Interviewer: The target is a bacterial antibiotic biosynthesis monooxygenase: MEKFALLARVEAKAGKEKEVLEFLKSALPLAEAEPDTVRWYALQLGPSTFGIFDTFETEAGRAAHLNGKIAEALMANAAELLATAPVIEQVELLAIK

The starting antibody Fv, numbered sequentially along each chain, is: VH: QVQLVQSGAEVKKPGSSVKVSCKASGYTFTNQLFHWVRQAPGQGLEWIGVIIAANGHTAYNQKFKGRATITADKSTSTAYMELSSLRSEDTAVYYCAREPLYYTDGDDAFAVWGQGTLVTVSS VL: QIQLTQSPSSLSASVGDRVTITCSASSSNNVNNWYQQKPGKAPKAWIYKTSNLASGVPSRFSGSGSGTDYTLTISSLQPEDFATYYCQQTFLIPWTFGGGTKVEIK

Computed backbone of the complex, before any changes:
């Protein structure tokens, strides 16, 4: 039963929207490889606004994801691709289906 | 220290298959990524794919999808890569490499490589 | 897929020389790993996270870069540095390597 999540929002720099989109789409196999990441959603909220929402059964699984390949690649490229620092919120899930 | 020991060299005919093994010595097989990378004679390195030992999930270079199958056996601490429909251009040294799935403080070391397995495909 | 172009493909240099190897990516990426490979041997992890030296790597090695342009530098070449060096990106699957730079002694 999932109880925890991360909600990340990222704003691509003008002219970098395609690179951010392609990164998020290519990360799916890496998310599937993470045993403690239950669900993982790559999101587009607007032309230059993207996000990730993912869910975990435990806080340990959430912490592990932040040390994973996806998080590392995103943060390592943030200065080049993103207009502002990513906004990452830790979430407690109140109800799921 | 974790070591990766690969199976021995193989000579194969075109159209056949090869399965290379990679045995990890050490007690921590789970939560590890096992990569397969090949190197044709005189050429550079080419990533084939990866498996997570804990759950068997894989990701492949699309060039090899449909021909490469990566598996792992937790009971023997062994990863496998099978390549089918072999062609002469598949002649290469095939390496396995291991790294932790997650980065942690003080654990920034990464890929430990096996010794390589030469696969020769000749008619 | 991100293509990595290493330059030069080979070089000859004298002991004590400063050597710089470049790795240029086809699009913005994180070229985060470098490997050293000697003939007949498996590659060894050399640099990770762009600028961090793997355990046991001498301090004469350094890495830097951002965006599409990355470098590995040897400040004073030693005979044991005689090898081929490969860069790798792990930003987009499939993960890709540069073509290698072979370093030879004059």
């Amino acid at each position: 039963m999932e109880k925890f999540a991360l909600l990340a929002r990222v704003e691509a720099k003008a002219g970098k929207e395609k690179e951010v989109l392609e990164f998020l789409k290519s990360a799916l196999p890496l998310a599937e490889a993470e045993p403690d990441t239950v669900r993982w959603y790559a999101l587009q909220l607007g032309p230059s606004t993207f996000g990730i929402f993912d869910t975990f059964e435990t806080e340990a699984g959430r912490a592990a994801h932040l040390n994973g390949k996806i998080a590392e690649a995103l943060m390592a490229n943030a200065a080049e691709l993103l207009a502002t620092a990513p906004v990452i919120e830790q979430v407690e899930l109140l109800a799921i289906k | 220290q974790v070591q990766l020991v690969q199976s021995g060299a193989e000579v194969k005919k075109p159209g056949s298959s090869v399965k290379v093994s990679c045995k990890a010595s050490g007690y921590t097989f789970t939560n590890q990524l096992f990569h397969w990378v090949r190197q044709a004679p005189g050429q550079g390195l080419e990533w084939i794919g990866v498996i997570i030992a804990a759950n068997g999930h894989t990701a492949y270079n699309q060039k090899f999808k449909g021909r490469a199958t990566i598996t792992a056996d937790k009971s023997t601490s062994t990863a496998y890569m099978e390549l089918s429909s072999l062609r002469s251009e598949d002649t290469a040294v095939y390496y396995c490499a291991r790294e932790p799935l997650y980065y942690t403080d003080g654990d920034d070391a990464f890929a430990v490589w096996g010794q390589g397995t030469l696969v020769t495909v000749s008619s | 897929q991100i293509q990595l172009t290493q330059s030069p493909s080979s070089l000859s240099a004298s002991v004590g020389d400063r050597v710089t190897i470049t790795c240029s990516a086809s699009s913005s990426n994180n070229v985060n790993n470098w490997y050293q490979q000697k003939p007949g041997k498996a590659p060894k992890a050399w640099i990770y996270k762009t600028s961090n030296l793997a355990s046991g790597v001498p301090s004469r090695f350094s890495g830097s870069g951002s965006g599409t342009d990355y470098t590995l530098t040897i400040s004073s070449l030693q005979p044991e540095d005689f090898a081929t060096y490969y860069c790798q990106q792990t930003f987009l699957i499939p993960w890709t390597f540069g073509g290698g730079t072979k370093v030879e002694i004059k």

Designer: All structures and binding outcomes here are computed predictions, not measurements.

Interviewer: With the start as the template, does heavy-chain N55V plus light-chain N30S enhance binding?

Designer: No, predicted binding is about the same. Heavy-chain N55 only grazes target E32, A33 and P35, and valine makes no lasting contact. Light-chain S30 stops resting on target A76 but keeps the backbone hydrogen bond to N77. Neither change is kept.

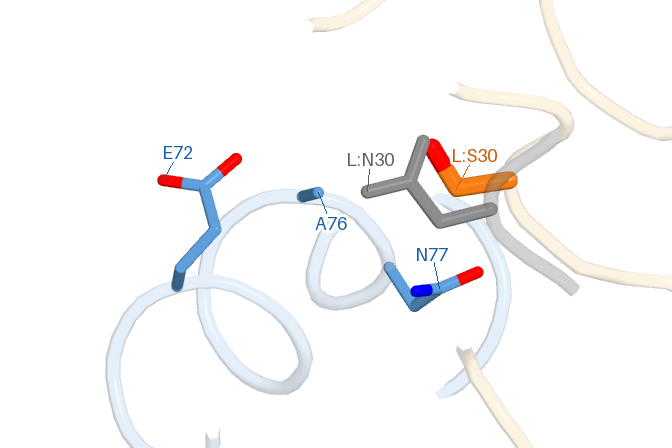
Light-chain N30S near target E72, A76 and N77, with the old side chain gray, the new one orange and target residues blue. Dashes in these pictures mark polar contacts in a single prediction; some don't hold up in repeat predictions, and the text doesn't count them.

Interviewer: Does heavy-chain H57Y with Y102Q represent an improvement?

Designer: No, a predicted regression. In the template, heavy-chain H57 lies against target E32 and hydrogen-bonds to its backbone, while heavy-chain Y102 covers target E34, A64 and G68. The mutant cannot be placed reliably, so its contacts are unknown.

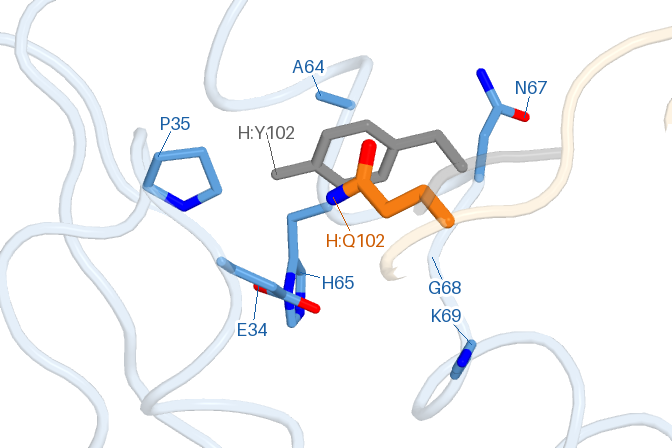
Heavy-chain Y102Q beside target E34, A64, G68 and K69.

Interviewer: What verdict would you give heavy-chain Y102Q alone?

Designer: Unfavourable; predicted binding goes down. The placement is again uncertain, which suggests that this template relies on the broad tyrosine ring to seat CDR-H3.

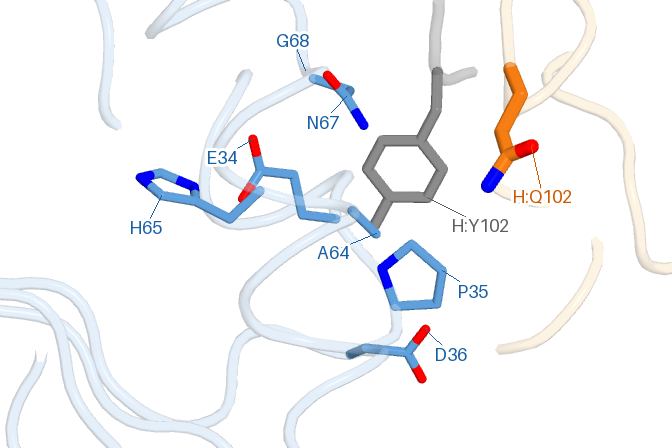
Heavy-chain Y102Q among target E34, P35, A64 and G68.

Interviewer: Does heavy-chain Y102A enhance binding?

Designer: No, it reduces modelled binding, and no dependable arrangement emerges. A methyl group probably cannot span the space between target E34 and A64 as the ring does.

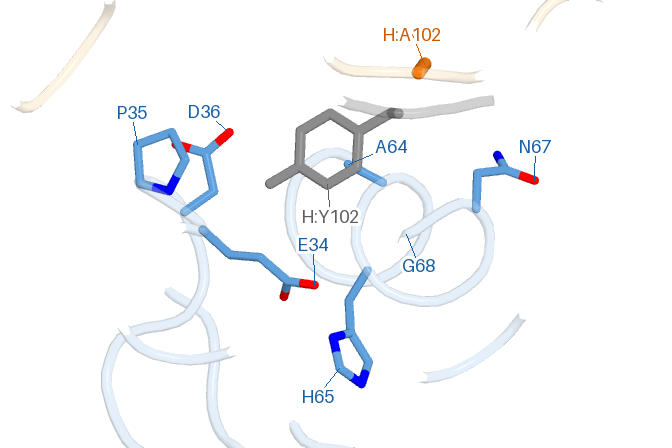
Heavy-chain Y102A laid onto the template's pose, near target E34, A64 and G68.

Interviewer: Is heavy-chain Y102Q with light-chain N30Y an improvement?

Designer: No, a computed regression. Light-chain N30 ordinarily touches target A76 and makes a backbone hydrogen bond to N77. The complex is too uncertain to show what tyrosine does there, but it does not rescue the heavy-chain change.

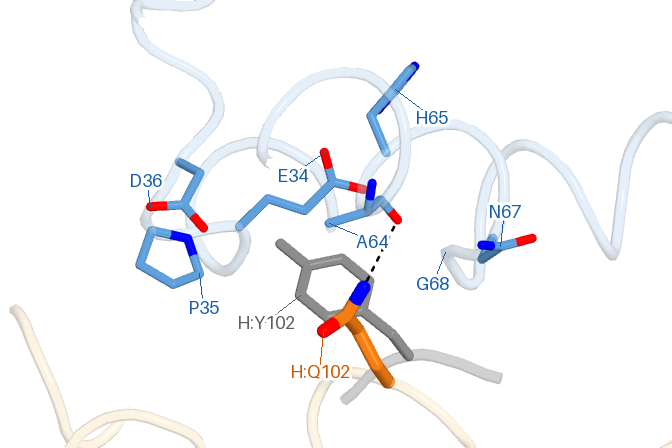
Heavy-chain Y102Q with target E34, A64, H65 and G68.

Interviewer: What is your verdict on heavy-chain Y103P with light-chain F91Y?

Designer: Unfavourable; expected binding falls, with no trustworthy placement. Heavy-chain Y103 pairs its backbone with that of target N67, which proline, lacking an amide hydrogen, could disturb. Light-chain F91 sits among target F23, A73, N77 and L81, a largely nonpolar patch that may not suit a hydroxyl. Either change could be responsible.

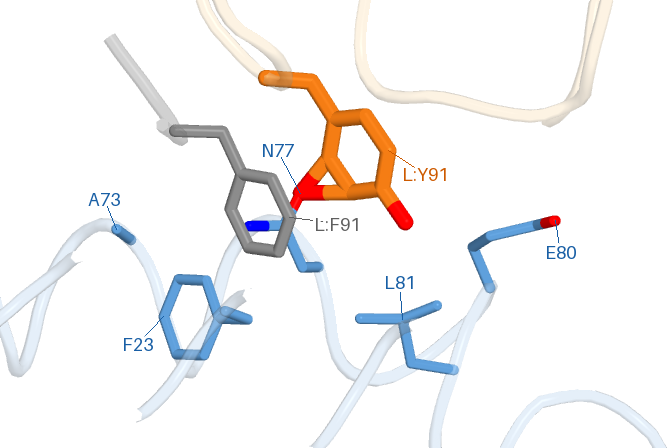
Light-chain F91Y among target F23, A73, N77 and L81.

Interviewer: Does heavy-chain Y102T with light-chain W95L enhance binding?

Designer: No, it lowers predicted binding. The mutant gives up both the ring against target E34, A64 and G68 and the CDR-L3 tryptophan against target L30. Smaller side chains may leave gaps, though no reliable structure confirms it.

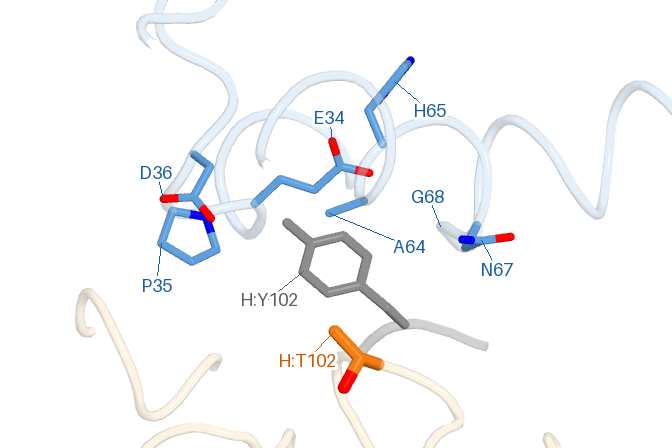
Heavy-chain Y102T laid onto the template's pose, beside target E34, A64 and G68.

Interviewer: Does heavy-chain Y103R with light-chain V31L represent an improvement?

Designer: Yes, a large predicted improvement, and this becomes the template. Arginine keeps the backbone bond to target N67 and the contact with E72, while leaving K69; its positive charge plausibly suits the glutamate. In CDR-L1, the longer leucine reaches target A73 and A76, where valine had no stable contact. Elsewhere, heavy-chain N55 gains a hydrogen bond to the backbone of target A33, and heavy-chain H57 loses its bond to target E32. Neither change can be credited alone.

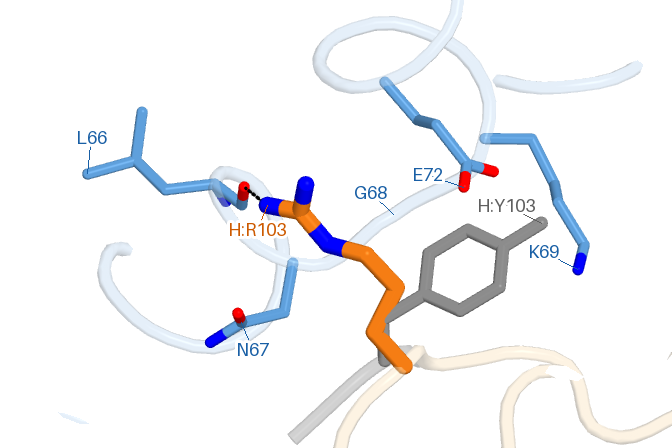
Heavy-chain Y103R near target N67, K69 and E72.

Interviewer: What verdict would you give heavy-chain Y102Q on this template?

Designer: Very unfavourable; computed binding drops sharply. Glutamine only brushes target A64, losing the ring's packing against E34 and G68. Its heavy-chain neighbours P100 and R103 also lose their backbone bonds to target K69 and N67, so the tyrosine seems to brace the loop here.

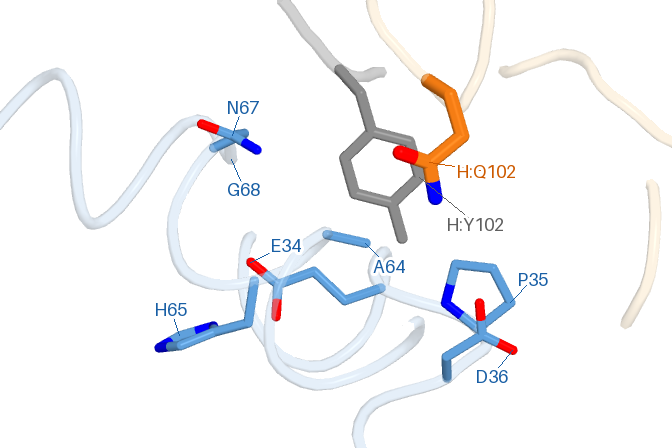
Heavy-chain Y102Q beside target E34, A64, N67 and G68.

Interviewer: Does light-chain N29V enhance binding?

Designer: No, it reduces predicted binding. Both residues make the backbone hydrogen bond from CDR-L1 to target N77, and heavy-chain E99 even gains packing against target K69. The contacts do not explain the loss.

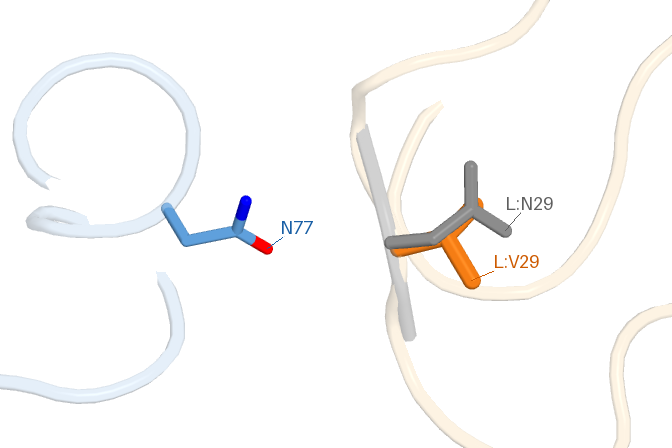
Light-chain N29V next to target N77.

Interviewer: Is heavy-chain P100A with light-chain N29D an improvement?

Designer: No, a large modelled regression. Their respective backbone bonds to target K69 and N77 survive, and heavy-chain D108 replaces D107 as the like charge near target E72. Losing proline may loosen CDR-H3, and the added acid may suit this glutamate-bearing target helix poorly, but the contacts give no clear cause.

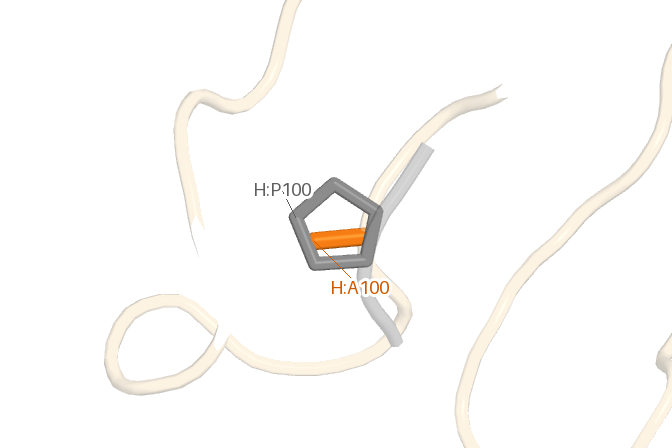
Heavy-chain P100A, with no target residue close enough to draw.

Interviewer: How would you judge light-chain P94Y?

Designer: Favourable; predicted binding goes up, making this the template. Neither proline nor tyrosine holds a contact with the target, so the effect is probably indirect, perhaps through the shape of CDR-L3. Heavy-chain I52 shifts from target A33 onto the nonpolar P29 and L30, and heavy-chain L33 meets target K69. In exchange, heavy-chain N55 loses its bond to target A33, and heavy-chain H57 leaves target E32.

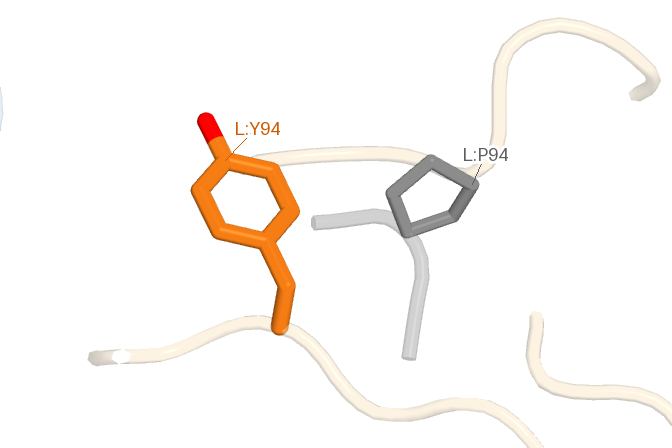
Light-chain P94Y, with the earlier binder laid onto the mutant's pose and no target residue close enough to draw.

Interviewer: Does heavy-chain L33F with Y102F enhance binding?

Designer: No, it reduces expected binding. Both phenylalanines keep the earlier contacts, with heavy-chain F33 adding target L30 and heavy-chain F102 adding target G68. However, heavy-chain I52 and L101 come off target L30 and E34, and light-chain L92 loses its backbone bond to target K69. The bulkier CDR-H1 residue may displace its neighbours, or the missing hydroxyl may matter.

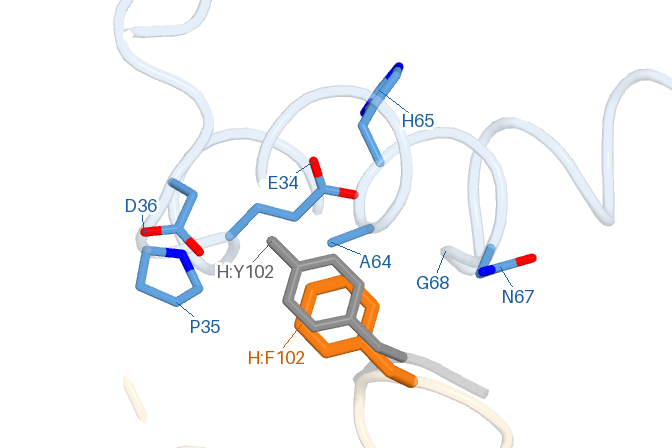
Heavy-chain Y102F among target E34, P35, A64 and G68.

Interviewer: Does heavy-chain H57Y with Y102Q represent an improvement on the current template?

Designer: Yes, a predicted improvement, and both changes are carried forward. Heavy-chain Y57 rests on target P29, as the histidine did. Glutamine keeps the contacts with target E34 and A64, trades P35 for G68, and hydrogen-bonds to the A64 backbone. Heavy-chain L101 also gains a backbone pairing with target K69. This same pair fares worse on the starting design, so the intervening changes may position the loop where glutamine's amide finds a partner. Neither change is isolated on this template.

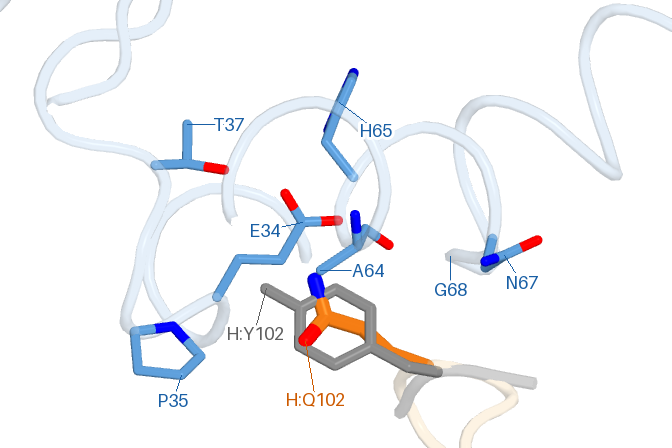
Heavy-chain Y102Q near target E34, T37, A64 and G68.

Interviewer: What verdict would you give heavy-chain Q102E with R103V?

Designer: Unfavourable; modelled binding goes down. Glutamate only skims target A64 and N67, perhaps because it cannot donate glutamine's hydrogen bond and is repelled by target E34. Valine keeps the backbone bond to target N67 and lies along N67, G68, K69 and E72, but forfeits arginine's salt bridge to E72. Heavy-chain L101 also loses its hold on target E34 and K69.

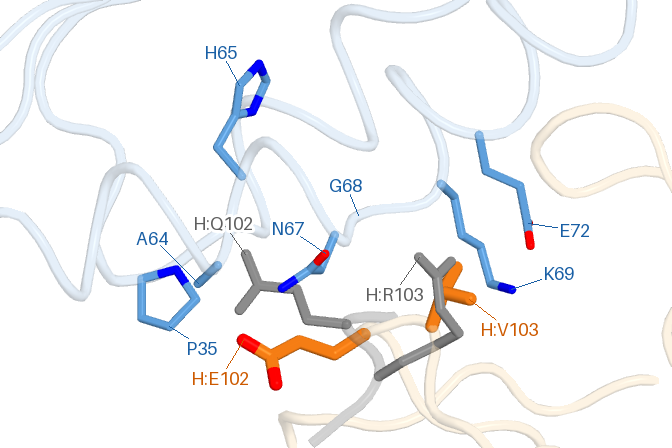
Heavy-chain Q102E and R103V beside target A64, N67, K69 and E72.

Interviewer: Does heavy-chain E99N with light-chain L31V enhance binding?

Designer: No, it weakens predicted binding. Neutral asparagine gives up the salt bridge to target K69 and hardly reaches it. Leucine had been lying against target E72 and A76, whereas the shorter valine merely grazes A76 and N77. Both losses could contribute.

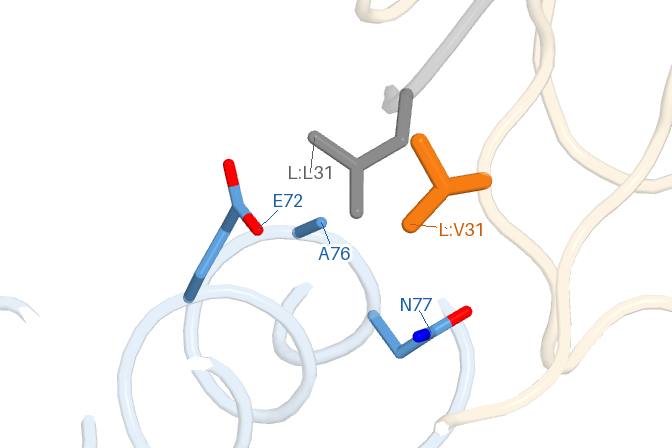
Light-chain L31V near target E72, A76 and N77.

Interviewer: Is heavy-chain Q102S with light-chain S28K an improvement?

Designer: No, a large computed regression. Serine, apparently too short, keeps none of glutamine's contacts with target E34, A64 and G68, and heavy-chain L101 again lets go of target E34 and K69. Light-chain K28 replaces packing against target E80 with a backbone hydrogen bond, but forms no salt bridge. The CDR-H3 losses look the likelier cause, though the changes come together.

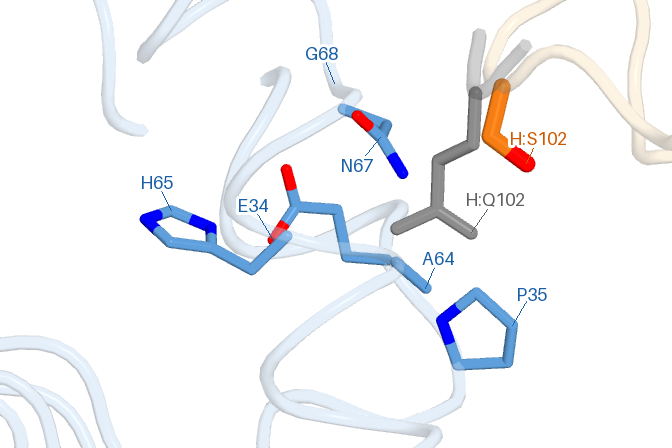
Heavy-chain Q102S among target E34, A64 and G68.

Interviewer: Which design comes out best overall?

Designer: The one with heavy-chain H57Y, Y102Q and Y103R and light-chain V31L and P94Y. Its interface is confidently modelled, and it is predicted to bind far better than the start: VH: QVQLVQSGAEVKKPGSSVKVSCKASGYTFTNQLFHWVRQAPGQGLEWIGVIIAANGYTAYNQKFKGRATITADKSTSTAYMELSSLRSEDTAVYYCAREPLQRTDGDDAFAVWGQGTLVTVSS VL: QIQLTQSPSSLSASVGDRVTITCSASSSNNLNNWYQQKPGKAPKAWIYKTSNLASGVPSRFSGSGSGTDYTLTISSLQPEDFATYYCQQTFLIYWTFGGGTKVEIK

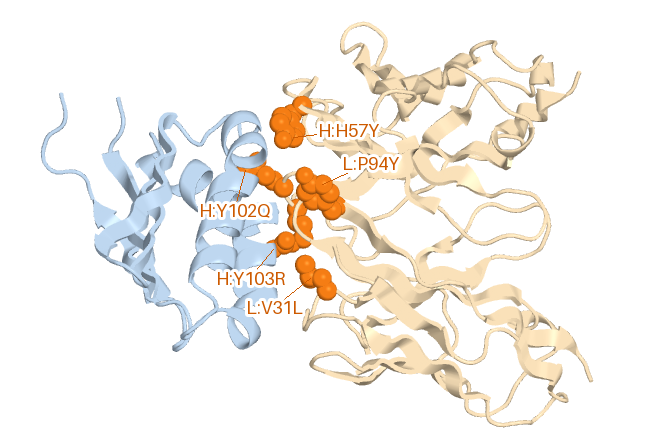
The whole final complex, with the target pale blue, the binder pale orange and side chains that differ from the start as orange spheres.

Interviewer: So what does this target want from a binder?

Designer: The predictions favour a CDR-H3 that pairs its backbone with target N67 and K69 and matches the nearby charges, with heavy-chain E99 for target K69 and heavy-chain R103 and light-chain K49 for target E72. Heavy-chain position 102 does best with an uncharged side chain that reaches both target E34 and A64: tyrosine in the earlier templates, and glutamine only alongside the other retained changes.

They also favour nonpolar cover on the target's helices: heavy-chain I52 and Y57 on target P29, light-chain F91 and L92 on target F23, and light-chain L31 on target A76. Tyrosine is preferred at light-chain position 94, despite making no steady contact.

They argue against short or acidic residues at heavy-chain position 102, valine at light-chain position 29, and heavy-chain P100A combined with light-chain N29D. They also caution against assuming that a change behaves alike on every template.